# Shaping a minibinder against RemB

The target is RemB, an extracellular matrix regulator from Bacillus.

Target sequence: MYISIGGDQVVKAKDLLAVLDCQTVKNSSSVQEFLGKWPVKPIQIGTDTCKSIVVTANHIYFSPLSSSTLIKRSKRGPLYD

Starting minibinder: GPSPYELYLYGEKDLSDDRVALILVQRNRKTGEFDVLPLKAPKKRVIVVRLGDAPPDDRFDAETRAEARRVAAEL

All structures and outcomes described here are computed predictions, not laboratory measurements.

## The loop beside target Asp21 and the neighbouring strands

The first step puts phenylalanine in place of binder Lys44, and predicted affinity falls sharply. The lysine sits in a loop and only grazes target Asp21. The variant cannot be placed reliably on RemB, a result that so faint a contact does not explain. The starting design remains the incumbent, the best design so far and the base for the next swap.

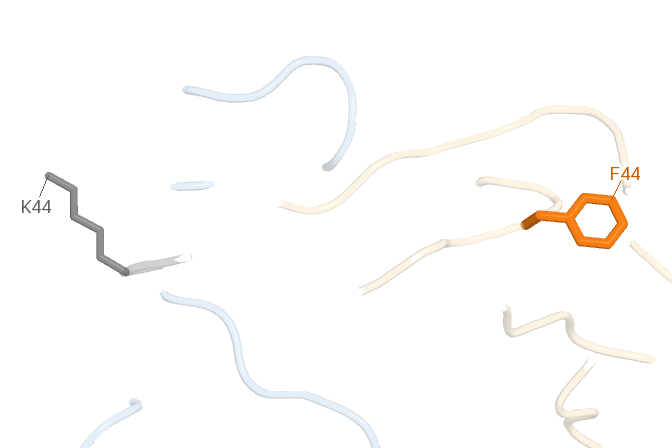
Phenylalanine in place of Lys44, laid onto the earlier pose, with the old side chain gray and the new one orange; target residues, blue in close-ups, are too distant to appear. In every panel, a dashed line is a polar contact in that particular model; the text follows the consensus of the predictions, so the two can differ.

Next come asparagine in place of Gly1, tyrosine in place of Leu39 and tyrosine in place of Gly52. Predicted binding is greatly reduced, with no dependable binding mode. Binder Leu39, on strand 3, had nestled against target Leu20, Val31 and Phe34, while the Gly1 backbone bonded to target His59; Gly52 had no lasting contact. Tyrosine may be too bulky for the leucine's hydrophobic site, but its effect is not isolated.

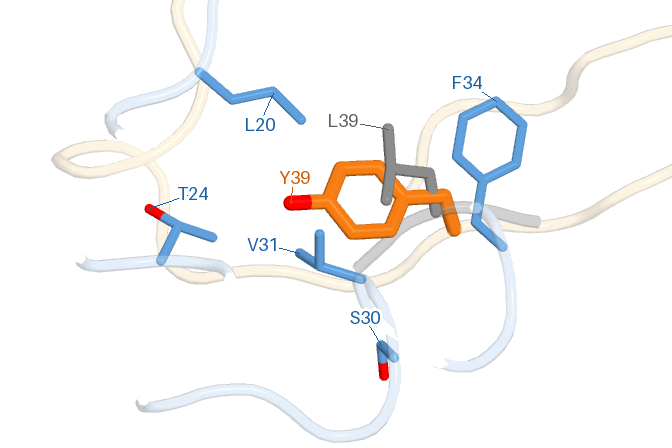
Tyrosine in place of Leu39, with target Leu20, Val31 and Phe34.

Isoleucine in place of Leu24, histidine in place of Lys44 and tryptophan in place of Arg45 together score below the incumbent. Position 24 still meets target Phe34, and position 44 stays marginal. Tryptophan rests against target Asp21 but gives up the arginine's salt bridge and backbone hydrogen bond there, plus its bond to target Gln23. Losing this polar network is the likeliest cost.

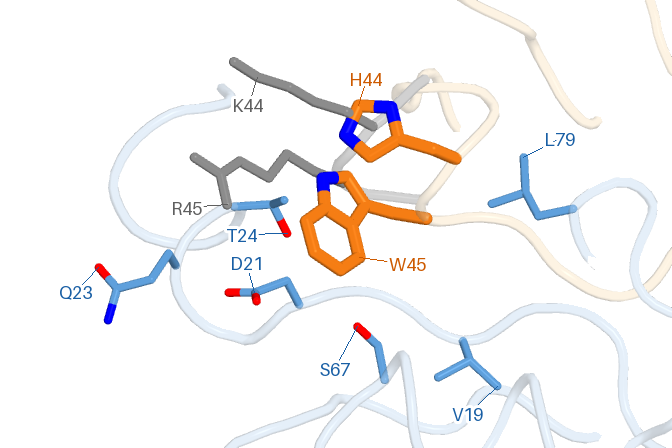
Tryptophan in place of Arg45 and histidine in place of Lys44, with target Asp21, Gln23 and Ser67.

## Around target Trp38 and the rim

Tryptophan in place of Tyr5 is predicted to stabilize the complex, and this design becomes the incumbent. On strand 1, tyrosine lay against target Trp38 and Pro39; the larger ring also reaches target Val40, probably burying more nonpolar surface. Binder Leu7 gains target Phe34, and Arg45 adds hydrogen bonds to target Val19 and Ser67, while binder Gly1 and Ser3 lose theirs.

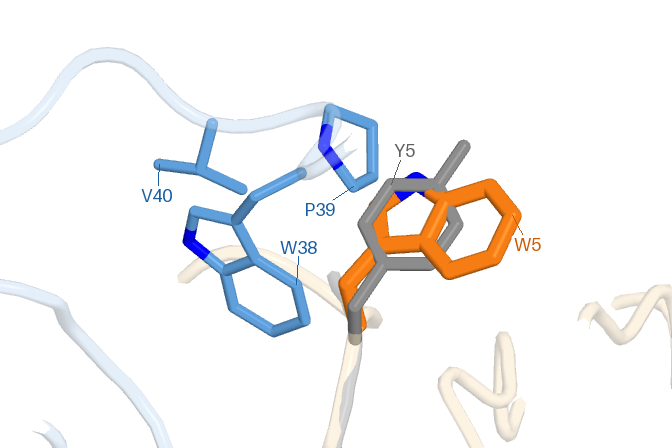
Tryptophan in place of Tyr5, with target Trp38, Pro39 and Val40.

With valine in place of Leu51, predicted binding is essentially unchanged. The leucine in this loop has no persistent partner, and valine merely brushes target Lys14, so little seems to be at stake. The swap is not kept.

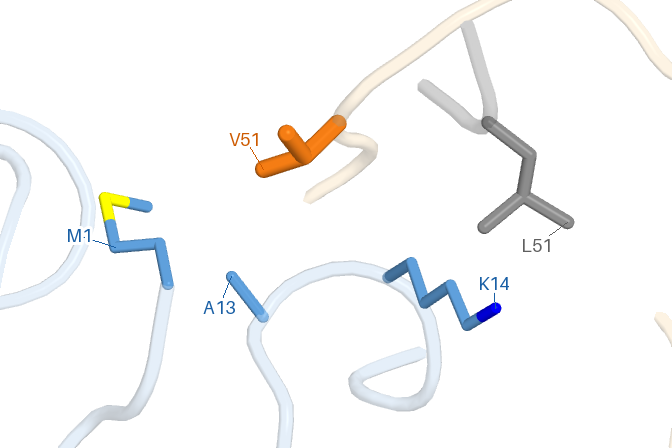
Valine in place of Leu51, with the old binder laid onto the new pose near target Ala13 and Lys14.

Phenylalanine in place of Gln26 is expected to hurt badly. The glutamine, on strand 2, leans on target Trp38, and the variant finds no convincing pose. A rigid ring may not fit where the slimmer, flexible side chain does, even beside an aromatic partner.

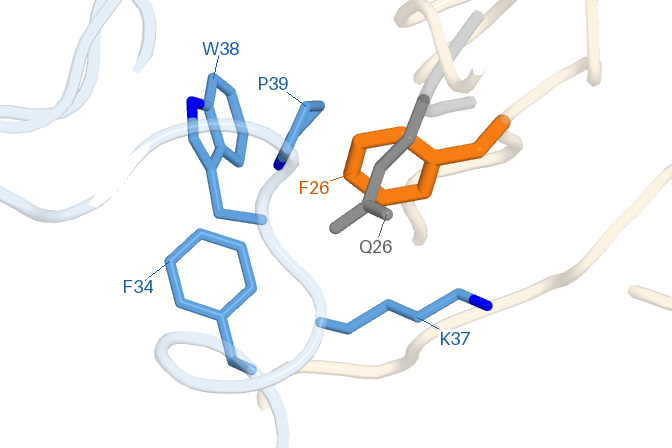
Phenylalanine in place of Gln26, with target Phe34, Trp38 and Pro39.

The next step combines tyrosine in place of Glu6, proline in place of Leu7 and phenylalanine in place of Lys40. Predicted affinity falls steeply, and the binder's position becomes uncertain. Leu7 had contacted target Leu17, Phe34, Trp38 and Ala57, pairing backbones with the last. Lys40 had engaged target Ser30, while Glu6 was peripheral. Proline lacks an amide hydrogen and plausibly disrupts strand 1, though any of the swaps could contribute.

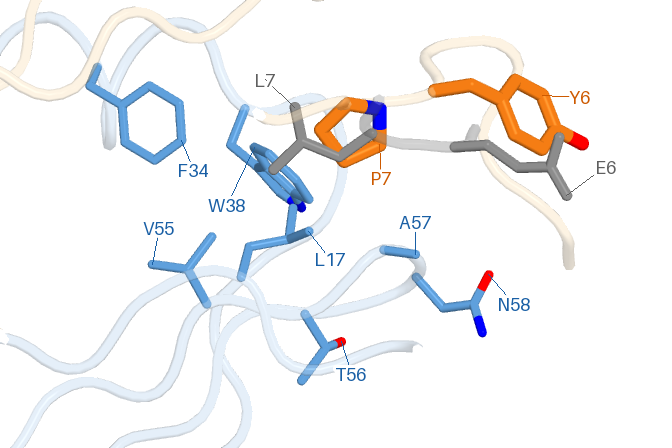
Proline in place of Leu7 and tyrosine in place of Glu6, with target Leu17, Trp38 and Ala57.

Methionine in place of Leu37 scores about level with the incumbent. Both side chains lie against target Phe34 and Lys37, suggesting that either flexible hydrophobic residue suits this spot on strand 3. Leucine stays.

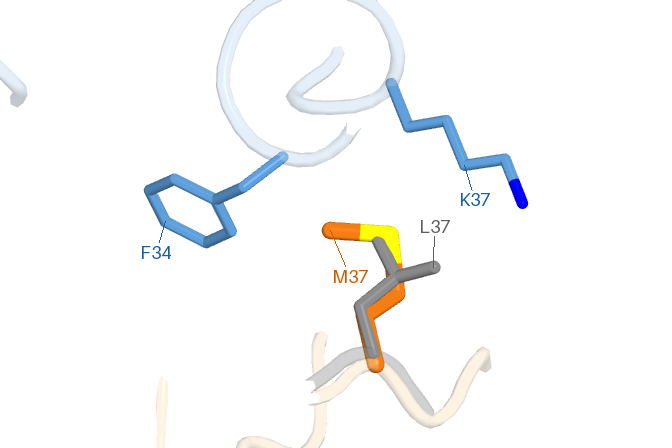
Methionine in place of Leu37, with target Phe34 and Lys37.

Histidine in place of Arg29 leaves predicted binding about the same and is set aside. This loop arginine bonded to target Asn58 in the starting design, but it has no stable contact in the incumbent, and histidine makes none either.

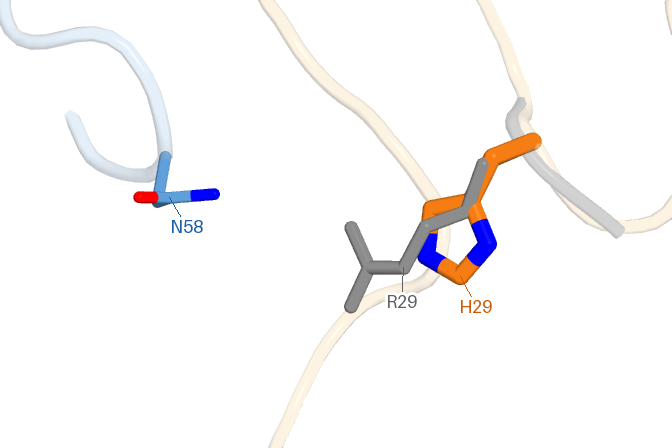
Histidine in place of Arg29, with target Asn58.

Serine in place of Trp5, asparagine in place of Leu7 and proline in place of Val49 are predicted to destabilize the complex severely. Serine only skims the surface that tryptophan covered. Asparagine keeps the backbone bond to target Ala57 but loses target Leu17 and Phe34, and proline hardly reaches target Leu16. Reduced hydrophobic packing at all three sites probably explains the drop.

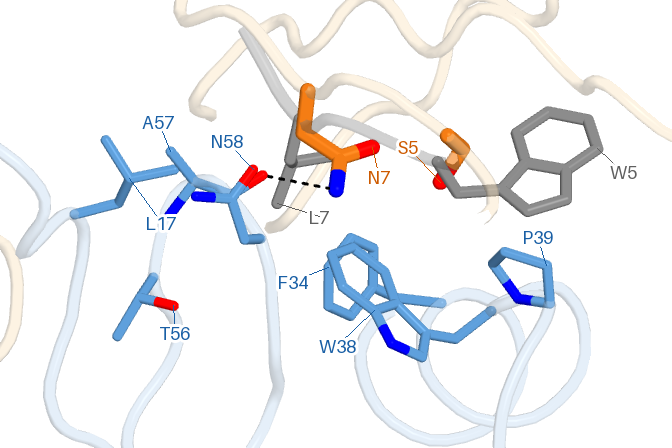
Asparagine in place of Leu7 and serine in place of Trp5, with target Trp38, Pro39 and Ala57.

With serine in place of Glu6, phenylalanine in place of Leu7 and tyrosine in place of Leu39, the design scores far below the incumbent. No trustworthy pose emerges. Both leucines had touched target Phe34, and aromatic rings may overcrowd that patch, although this step cannot apportion the blame.

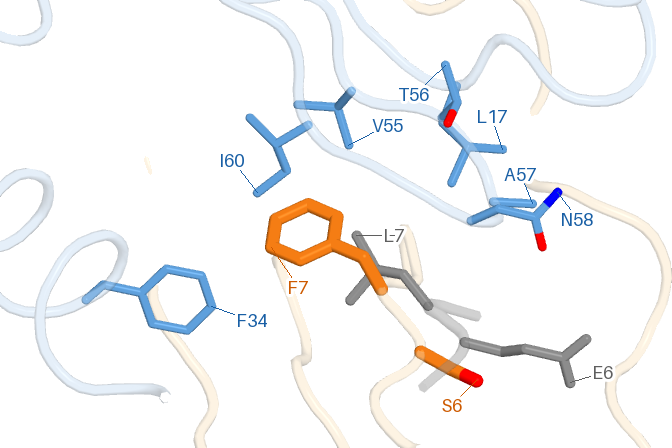
Phenylalanine in place of Leu7 and serine in place of Glu6, with target Leu17, Phe34 and Ala57.

Tyrosine in place of Ser3 reduces predicted binding. The new ring settles against target Val40, which serine scarcely reached, but binder Trp5 loses target Trp38 and Val40, and binder Ile47 loses a backbone bond to target Leu17. The added contact seems to compete with more useful ones.

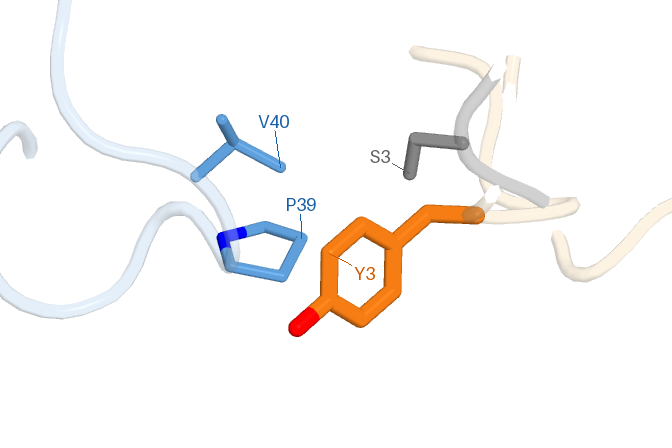
Tyrosine in place of Ser3, with target Pro39 and Val40.

With isoleucine in place of Trp5, predicted affinity falls a long way, and the model cannot settle on a pose. Tyrosine and tryptophan both cover target Trp38 and Pro39, so the site appears to need a broad aromatic face, beyond simple hydrophobicity.

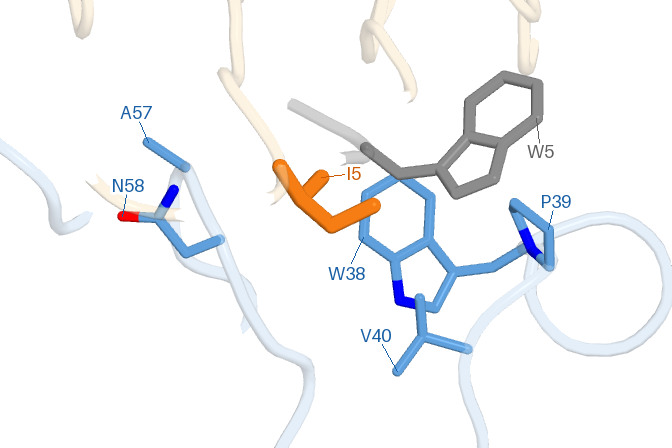
Isoleucine in place of Trp5, laid onto the earlier pose beside target Trp38, Pro39 and Val40.

## The backbone pairings at target Val19 and Ala57

This step brings valine in place of Lys40, threonine in place of Ile47 and isoleucine in place of Val49. Predicted binding is improved, and all three join Trp5 in the incumbent. Binder Val40 keeps target Ser30 and adds a backbone hydrogen bond to target Ser28. Thr47, on strand 4, covers less surface than isoleucine but retains target Ile71, and its backbone partner shifts from target Leu17 to Val19.

Binder Ile49 takes over the pairing with target Leu17 and lies against target Leu16, Val19 and Ser74. Binder Arg45 trades its bonds to target Val19 and Ser67 for bonds to Asp21 and Gln23. The whole segment seems to seat better along the target strand, though no single swap can be credited.

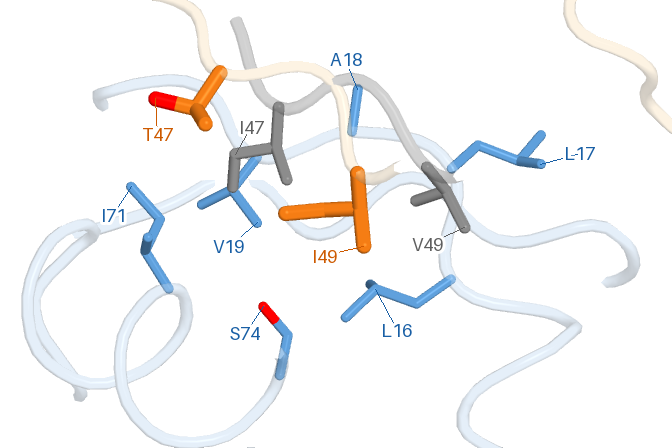
Threonine in place of Ile47 and isoleucine in place of Val49, with the old binder laid onto the new pose beside target Leu17, Val19 and Ile71.

Phenylalanine in place of Leu7, now tried alone, greatly reduces predicted binding. It retains target Trp38 and Ala57 but loses target Leu17 and Phe34, and binder Trp5 parts from target Trp38. A new backbone bond from binder Arg50 to target Leu17 does not compensate. The ring apparently cannot occupy the recess that leucine fills.

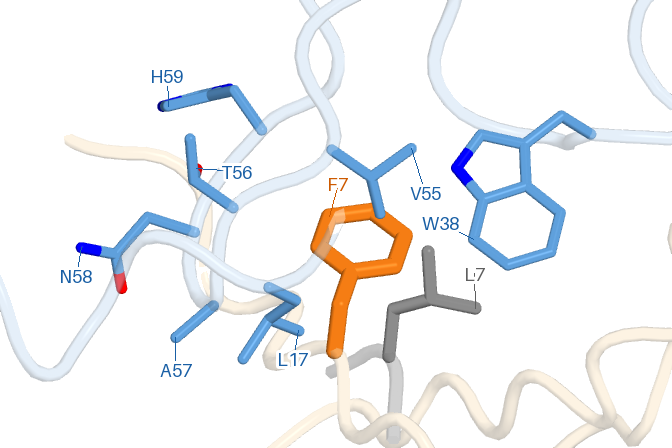
Phenylalanine in place of Leu7, with target Leu17, Trp38 and Ala57.

Glutamate in place of Leu22, methionine in place of Pro38 and isoleucine in place of Leu51 are expected to hurt severely, leaving no credible pose. The original residues respectively grazed target Ala18, made a backbone bond to target Ser30 and touched target Ala13. Burying a charge or loosening strand 3 could be responsible, but the contacts do not settle it.

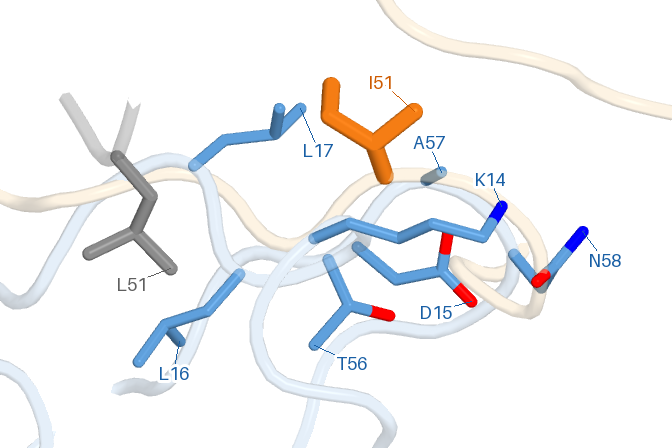
Isoleucine in place of Leu51, laid onto the earlier pose near target Lys14, Asp15 and Leu16.

With arginine in place of Glu6, predicted affinity rises, and the swap is kept. Glutamate made only glancing contact with target Trp38 and Ala57. Arginine forms a salt bridge with target Asp15, rests on target Ala57 and hydrogen-bonds to target Asn58. Its length and positive charge likely suit this acidic spot.

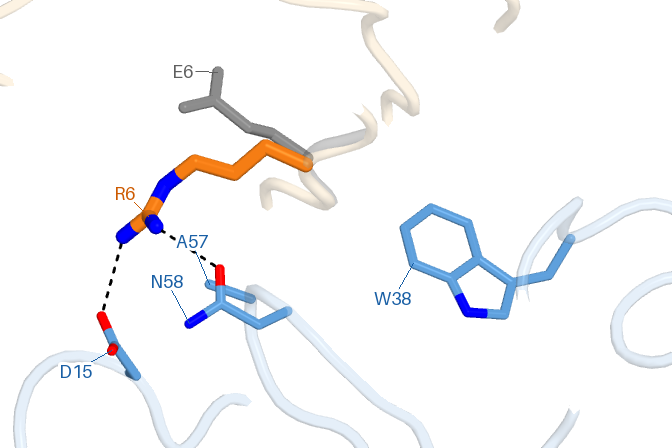
Arginine in place of Glu6, with target Asp15, Ala57 and Asn58.

Methionine in place of Arg6, glycine in place of Leu7 and serine in place of Thr47 score far below the incumbent. Serine preserves the threonine's contacts, but methionine forfeits the salt bridge, glycine keeps only the backbone bond to target Ala57, and binder Trp5 loses target Trp38. The damage probably lies on strand 1.

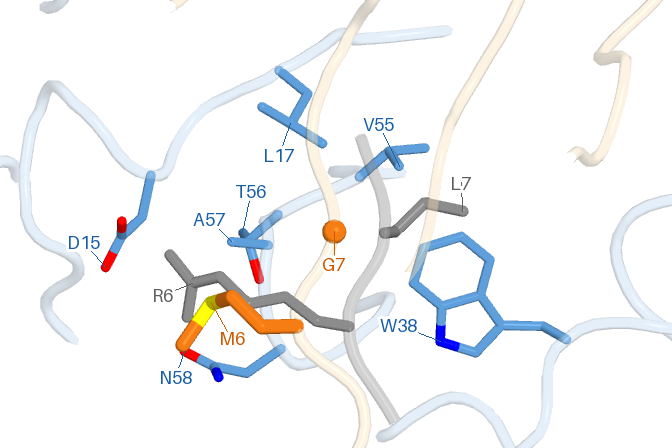
Glycine in place of Leu7 and methionine in place of Arg6, with target Asp15, Leu17 and Ala57.

## The whole interface

The best design carries Trp5, Arg6, Val40, Thr47 and Ile49. It scores far above the starting design, and its interface is predicted with confidence.

Final sequence: GPSPWRLYLYGEKDLSDDRVALILVQRNRKTGEFDVLPLVAPKKRVTVIRLGDAPPDDRFDAETRAEARRVAAEL

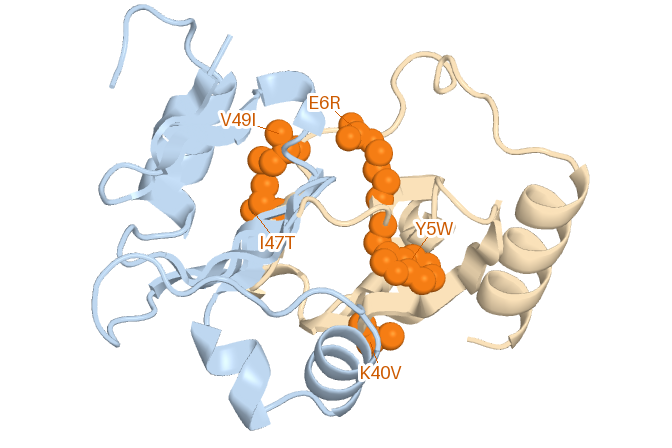
The final complex, with RemB pale blue, the binder pale orange and side chains that differ from the start as orange spheres.

On binder strand 1, the predictions favor a broad aromatic at position 5 over target Trp38 and Pro39, arginine at 6 facing target Asp15, and leucine at 7 reaching target Leu17 and Phe34. Aliphatic side chains at binder positions 24, 37 and 39 surround that same phenylalanine, with methionine tolerated at 37. Along target Leu17 to Asp21, the predictions favor backbone pairing through binder Arg45, Thr47 and Ile49, with the arginine adding a salt bridge. Support for Thr47 and Ile49 comes only as a set with binder Val40.

The predictions argue against aromatic rings at binder positions 3, 7, 26 and 44, and against giving up the ring at 5. Tyrosine at 39, tryptophan at 45 and proline at 7 or 49 also look unfavorable, though they appear only alongside other swaps. In these models, RemB rewards side chains that fit their sites and leave their neighbours' contacts intact.